The target is a gamma-glutamylcyclotransferase family protein from Galendromus occidentalis.

Target sequence: MVIPAALGIYYQNISMPKVFFYGTLKRGEPNEHVLRNPGLGLVSFIAEAKTVQKFPLTIASEFNLPYLLLKPGQGNRIHGEIFEVENLSILDEFESCPRYYTRVEELVELENGELINVWLYALEGFKLELLERPLLSSYSSSGTHGLAYRRGAGQNPQHRYQVMKSEDDGVDDCLRGPPR

Starting minibinder sequence: MKNLTKEEKYKEVAKKVNEVIKKYNIKVDEGFDEILKKQSPILFAMVMDALKIEDDKLYKKVEDEIYNIFKEYGV

The two are predicted to dock like this:
């Protein structure tokens, strides 16, 4: 039996990007509206999960934003949420990827133990002193960490200099864009 | 659905977004007018990021109204 049309539909559904969010874009977090942005296309919540690999997750900058630092093997396994996002390139634009955030593929573990590959956004060029800050396994803007999220980062990209190594060399365009 | 060009759709969205800003007396970040002139695939997110709303219930109400504007024009 030949099922070219059914196979095409099946193939498209299987290949939809899955993205892991650990910060302010999660359901009930301050920037969840970003995932409603029509330019992203179809967006749907899949599951809660945690990373297989350990990463440093910390709250930093004057806006108290969560940052996952691309230093695998340090910190904690990170709790987050998996979404399907149709237009990954538009999400990259929102995250100022690749110049600000780096998008990497990682294994995550679902509550039932299933492992799946997902995309996540992490900060690669970060200031090393961020590793000296408290490291989290899970972020909530309403958590007891005492670092309440502050809105307003979207019009003040200067906060990105507080977390990135480069302070003056040709970073203007990559550091402009909406906050995570 | 209206027979509008893409540019006309963004102009109508900007007009209606400004009506919401006025309706709720919302304070906005500096440069908000320039944001509204952009024809960006992330415009909805950019607009919401530029609103200075501290009350979570008001924020969600405004988010829904603005989302519906974007949905109406398909942008």
């Amino acid at each position: 039996m030949v099922i070219p049309a059914a196979l095409g539909i099946y193939y498209q559904n299987i290949s939809m990007p899955k993205v892991f969010f650990y910060g302010t874009l999660k359901r009930g977090e301050p920037n969840e509206h970003v995932l409603r942005n029509p330019g992203l296309g179809l967006v749907s919540f899949i599951a809660e999960a945690k990373t297989v690999q350990k990463f440093p997750l910390t709250i930093a900058s004057e806006f108290n934003l969560p940052y996952l630092l691309l230093k695998p093997g340090q910190g904690n396994r990170i709790h987050g949420e998996i979404f399907e996002v149709e237009n990954l390139s538009i999400l990259d634009e929102f995250e100022s990827c690749p110049r600000y955030y780096t998008r990497v593929e990682e294994l995550v573990e679902l509550e039932n133990g299933e492992l799946i590959n997902v995309w996540l956004y992490a900060l690669e060029g970060f200031k090393l002193e961020l590793l000296e800050r408290p490291l989290l396994s899970s972020y909530s803007s309403s958590g007891t960490h005492g670092l309440a999220y502050r809105r307003g980062a979207g019009q003040n990209p200067q906060h990105r200099y507080q977390v990135m190594k480069s302070e003056d060399d040709g970073v203007d365009d990559c550091l402009r864009g909406p906050p995570r | 659905m209206k027979n509008l060009t893409k540019e006309e759709k963004y102009k109508e969205v900007a007009k209606k977004v400004n009506e919401v800003i006025k309706k709720y007396n919302i304070k906005v970040d500096e440069g908000f007018d320039e944001i509204l002139k952009k024809q960006s695939p992330i415009l909805f997110a950019m607009v919401m990021d530029a609103l200075k709303i501290e009350d979570d219930k008001l924020y969600k109400k405004v988010e829904d109204e603005i989302y519906n504007i974007f949905k109406e024009y398909g942008v």

Every structure and outcome described here is a computer prediction rather than a laboratory measurement.

## Round 1: E63D

The starting design is the first reference, the design a variant has to beat. Its E63, in helix 4, rests against target H33 and forms a salt bridge with target R36. Per the model, binding after E63D moves sharply downward, and the mutation is dropped.

D63 still meets H33 but loses the salt bridge, while binder Y59 gains a hydrogen bond to target R151. Aspartate is one methylene shorter than glutamate, so it may hold a charge at the interface without reaching a partner for it.

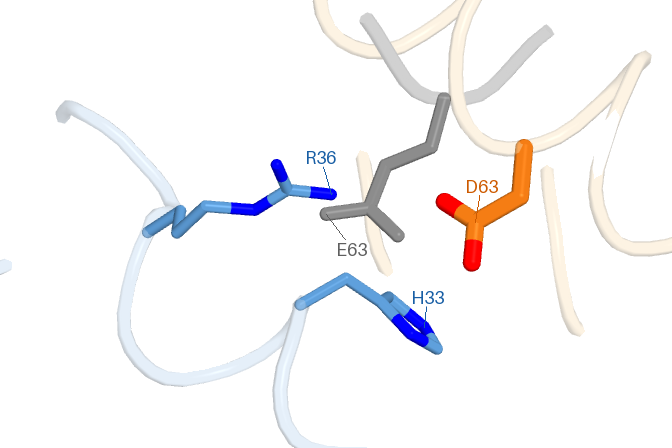
E63D beside target H33 and R36, with the old side chain in gray, the new one in orange and target residues in blue. The close-ups each come from a single predicted structure, whose polar contacts are dashed; some don't hold up in repeat predictions, and the text doesn't count them.

## Round 2: D29N/F44Y

The binder's loop residue D29 lies against target Q155. Its F44, in helix 3, contacts target H33, R36, N37 and P38, with a backbone hydrogen bond to N37. For D29N/F44Y, the predicted result is a loss of binding relative to the reference, so neither mutation is kept.

N29 stays against Q155, whereas Y44 gives up the R36 contact and the hydrogen bond. The added hydroxyl may shift the ring, but with both mutations made together, neither can be singled out.

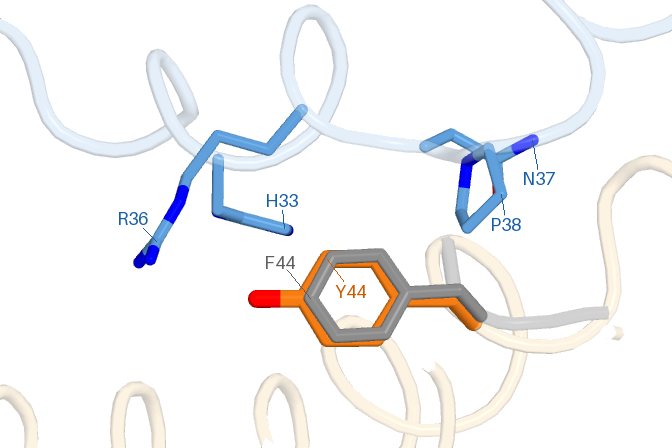
F44Y with target H33, R36, N37 and P38.

## Round 3: Y67Q

Binder Y67, in helix 4, leans on target R36. With Y67Q, the binder is expected to bind much less tightly, and tyrosine stays.

The model cannot place this variant with confidence, so there are no new contacts to interpret. An aromatic ring offers arginine a broad, flat surface, which a flexible glutamine probably cannot replace.

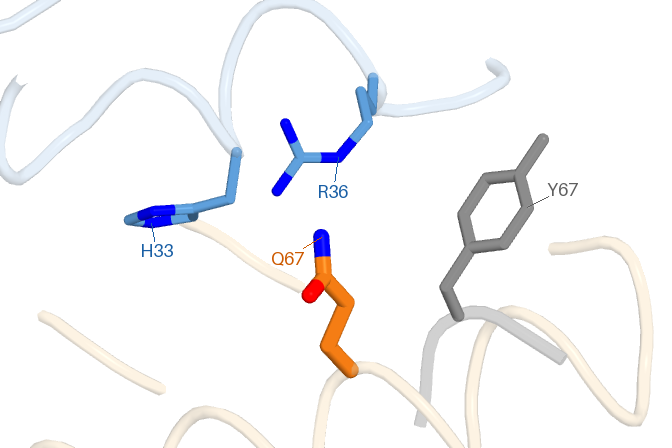
Y67Q near target H33 and R36.

## Round 4: I42L

I42 sits in a binder loop and touches target F94 and P178. The I42L variant's predicted affinity is higher than that of the reference, and it becomes the new reference.

L42 keeps F94, leaves P178 and picks up target I90 and E93, while binder A45 loses its contact with F94. Leucine branches one carbon farther from the backbone than isoleucine, which seems to suit this largely hydrophobic patch on a target helix.

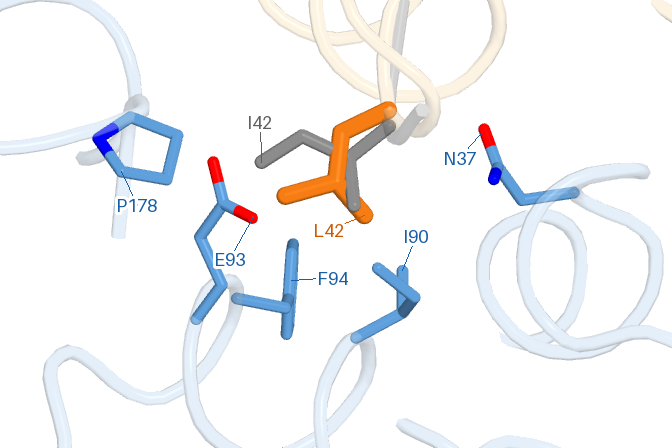
I42L among target N37, I90, E93, F94 and P178.

## Round 5: E63S

Binder E63, with its contact to target H33 and salt bridge to target R36, now becomes serine. The predicted consequence is strengthened binding, so the reference now carries I42L/E63S.

S63 only grazes H33, and binder K60 no longer lies close to the like-charged R36. That repulsion also disappeared with E63D, so its relief cannot be the whole explanation. Perhaps a small neutral residue is easier to accommodate than either acid, with aspartate paying the cost of shedding water and getting no salt bridge in return.

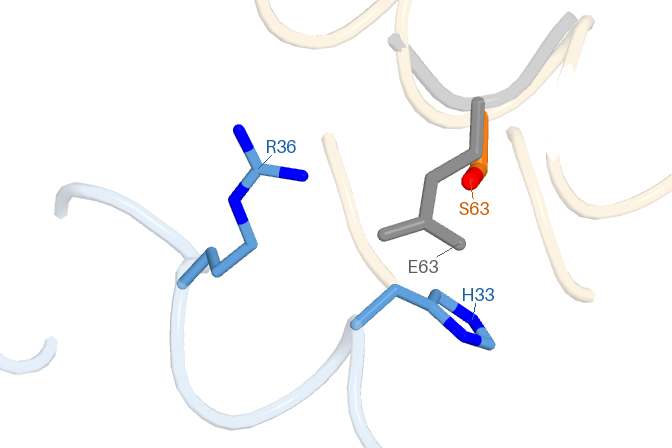
E63S with target H33 and R36.

## Round 6: Y67S

This round puts serine in place of binder Y67, the ring that lies against target R36. Modelled binding after Y67S falls steeply, and the reference is unchanged.

S67 hardly reaches R36, and binder F44 loses its contact with target P38. Together with Y67Q, this suggests that the ring both covers the arginine and supports neighbouring contacts.

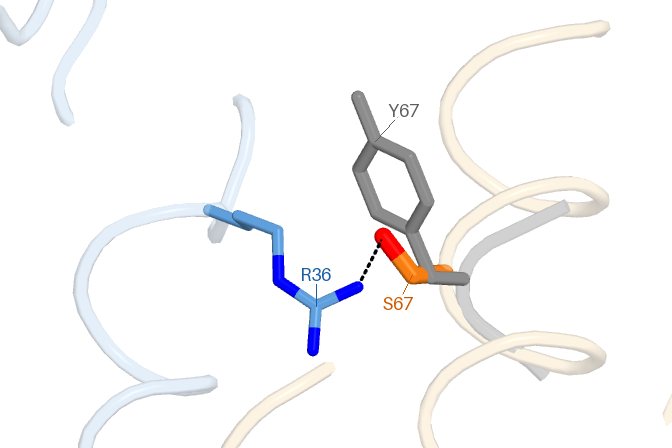
Y67S next to target R36.

## Round 7: M48S

Binder M48, in helix 3, packs against target H33. For M48S, the computed result is a large loss of binding relative to the reference, and methionine is retained.

S48 still touches H33, but the effects spread. Binder P41 loses a backbone hydrogen bond to target G39, binder F44 leaves target P38, and binder D49 leaves target G154. Methionine's long nonpolar side chain likely fills space that keeps helix 3 seated.

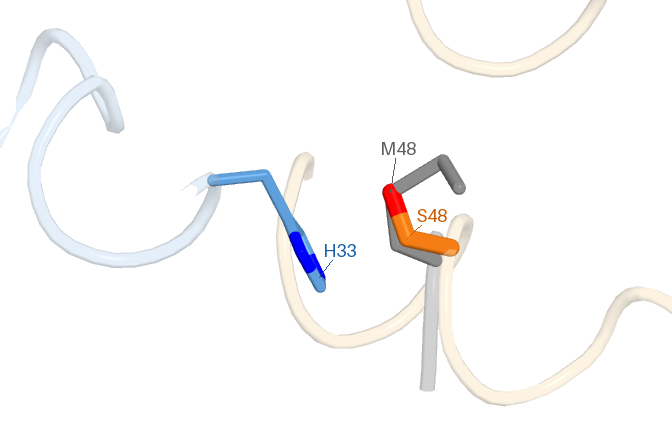
M48S against target H33.

## Round 8: K60Y

Binder K60, in helix 4, began with a salt bridge to target E32, but only brushes it in the current reference. With K60Y, the binder is expected to bind far less tightly, so lysine remains.

Y60 rests on E32, and binder D49 loses target G154. The added packing presumably does not make up for removing a positive charge near an acidic residue.

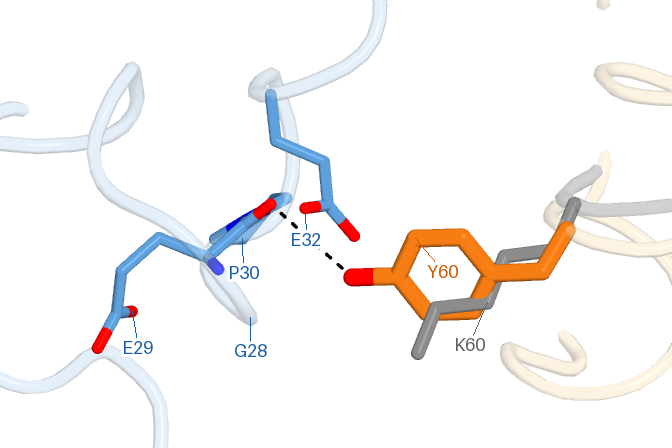
K60Y near target G28, E29, P30 and E32.

## Round 9: D29Y

In the current reference, binder D29 both touches and hydrogen bonds to target Q155. The predicted affinity of the D29Y variant is about the same as that of the reference, and it is not adopted here.

Y29 lies against Q155 without the hydrogen bond, and binder D49 forms one to Q155 instead. The exchange may simply balance out.

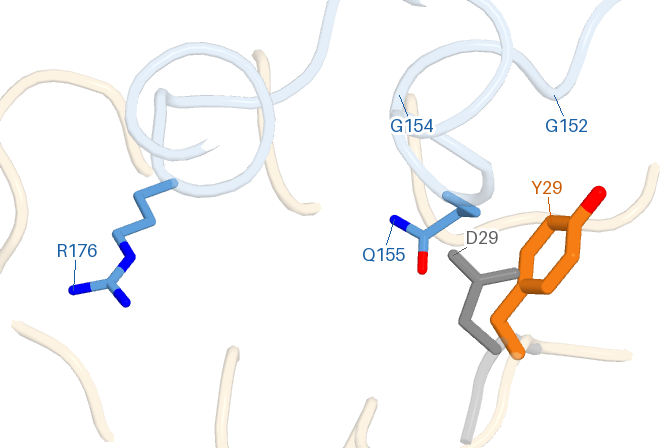
D29Y with target G152, G154, Q155 and R176.

## Round 10: K16E

Binder K16, in helix 1, has no lasting contact with the target. The modelled consequence of K16E is essentially preserved binding, and the reference stands.

E16 makes no lasting contact either. Even a charge reversal seems to matter little away from the interface.

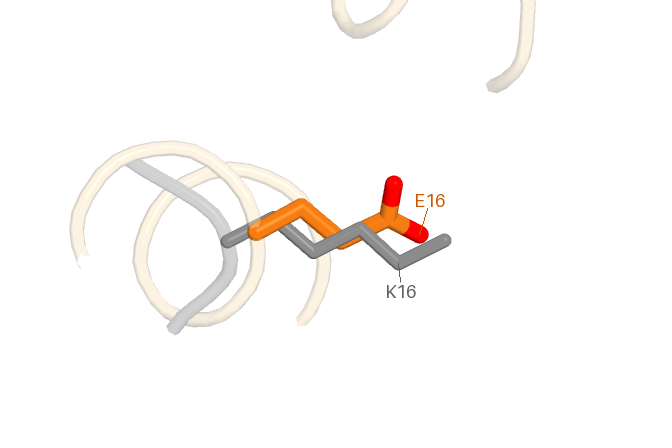
K16E, with no target residue near enough to be drawn.

## Round 11: D29T

Threonine now replaces binder D29, the hydrogen-bond partner of target Q155. Per the model, binding after D29T moves neither clearly up nor down, and aspartate stays in the reference.

T29 only skims Q155. Since so little changes, the original hydrogen bond probably contributes little, as is common for polar contacts that compete with water.

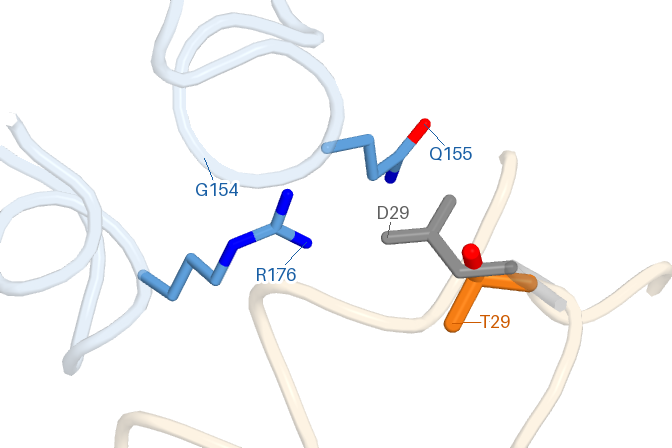
D29T near target G154, Q155 and R176.

## Round 12: L51I

Binder L51, in a loop, makes only glancing contact with target Q155. The predicted result for L51I is a heavy loss of binding relative to the reference, and the mutation is discarded.

I51 has no stable target contact, binder D29 loses its hydrogen bond to Q155, and binder F44 loses target P38. The direct contact seems too small to explain this. Branching next to the backbone may instead disturb the binder's own packing.

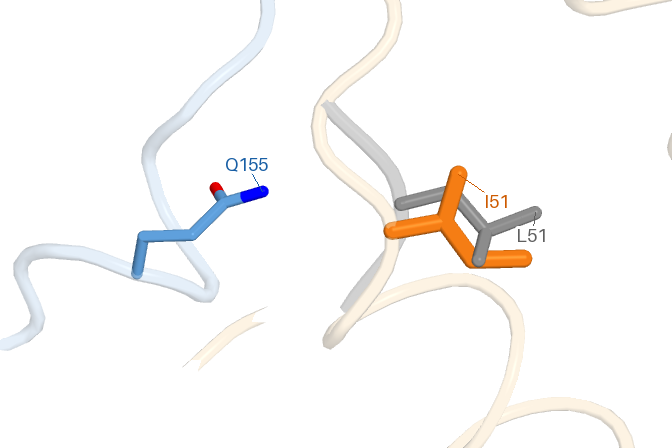
L51I beside target Q155.

## Round 13: A50G

Binder A50, in helix 3, also just grazes target Q155. With A50G, the binder is expected to bind about as tightly as the reference, which is left as it is.

G50 has no persistent target contact, and binder D49 loses target G154. That D49 contact therefore looks dispensable, and is unlikely to account for the outcomes of M48S and K60Y.

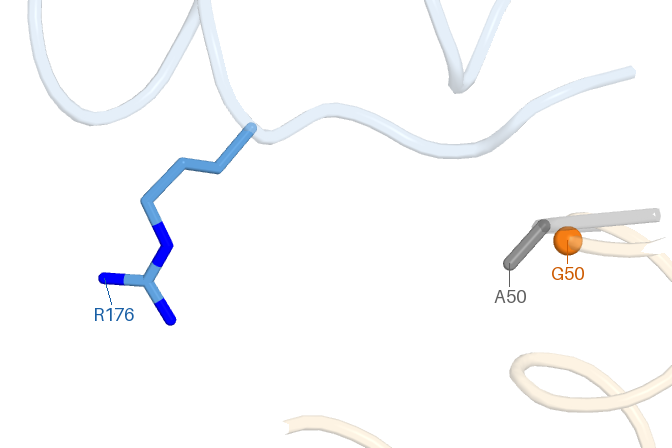
A50G near target R176.

## Round 14: P41M

The binder's loop residue P41 touches target I90, and its backbone hydrogen bonds to target N37 and G39. The P41M variant's computed affinity is far lower than that of the reference, so proline is kept.

No reliable bound arrangement emerges for this variant. Proline restricts the backbone, and it plausibly holds the loop in the shape those hydrogen bonds require.

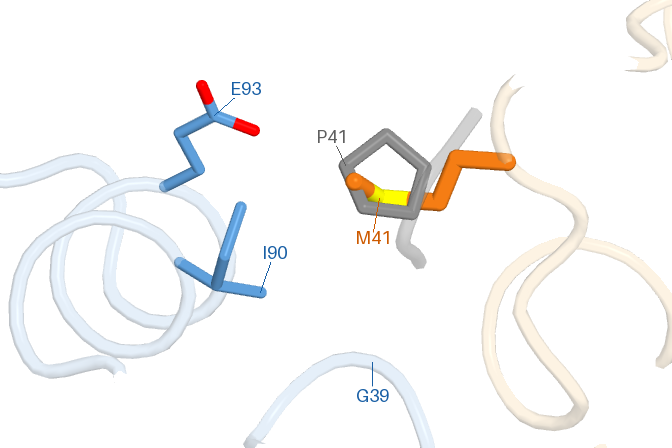
P41M with target G39, I90 and E93.

## Round 15: D29Y/Y59F

Binder D29 touches and hydrogen bonds to target Q155. Binder Y59, in helix 4, lies against target H33 and R151 and hydrogen bonds to H33. The predicted consequence of D29Y/Y59F is strengthened binding, and both mutations are carried forward.

F59 keeps the packing without the hydrogen bond, while Y29 rests on Q155 and binder D49 again hydrogen bonds to it. D29Y alone made little difference on this same reference, so the gain points to Y59F, by itself or in concert with Y29. The hydroxyl may have cost more to bury than its hydrogen bond repaid.

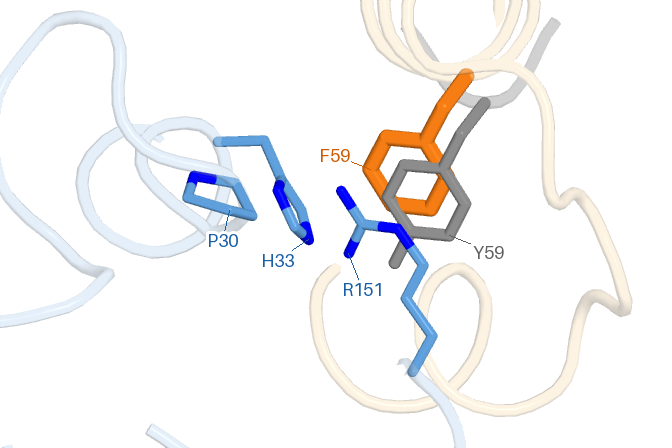
Y59F with target P30, H33 and R151.

## What the target wants

The best design carries D29Y/I42L/Y59F/E63S. Its interface is modelled with confidence, and it is predicted to bind far better than the starting design.

Final sequence: MKNLTKEEKYKEVAKKVNEVIKKYNIKVYEGFDEILKKQSPLLFAMVMDALKIEDDKLFKKVSDEIYNIFKEYGV

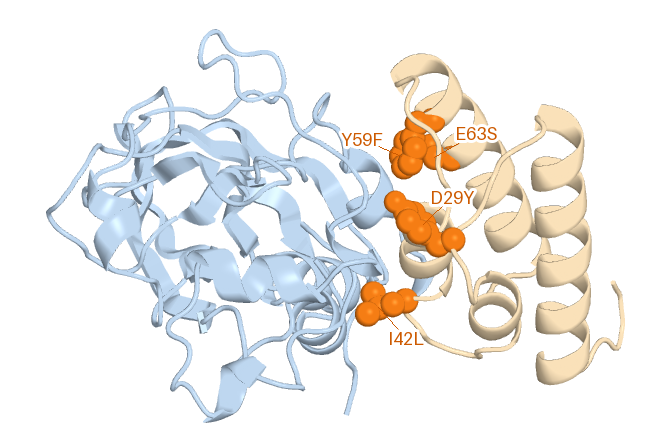
The final complex, with the target in pale blue, the binder in pale orange and the side chains that differ from the start as orange spheres.

The predictions favor a binder that wraps nonpolar side chains around the target's E32 to G39 stretch. Binder F44, M48 and F59 surround target H33, while binder F44 and F70 cover target P38. The backbones of binder P41, F44 and A45 hydrogen bond to target N37, with proline preferred at 41. Leucine at binder position 42 suits the neighbouring target patch of I90, E93 and F94.

Along binder helix 4, the predictions favor an aromatic ring at 67 against target R36 and a small neutral residue at 63. Binder K60 and D64 supply complementary charges, forming salt bridges with target E32 and R36 respectively in the final model.

Binder positions 16, 29 and 50 appear tolerant. The changes to avoid, on these predictions, are shrinking M48 or Y67 to polar residues, placing aspartate at 63, swapping K60 for tyrosine and loosening the loop at P41. Isoleucine at 51 is also disfavored, even though that position scarcely meets the target, and tyrosine at 44 is suspect, though it was never tried alone.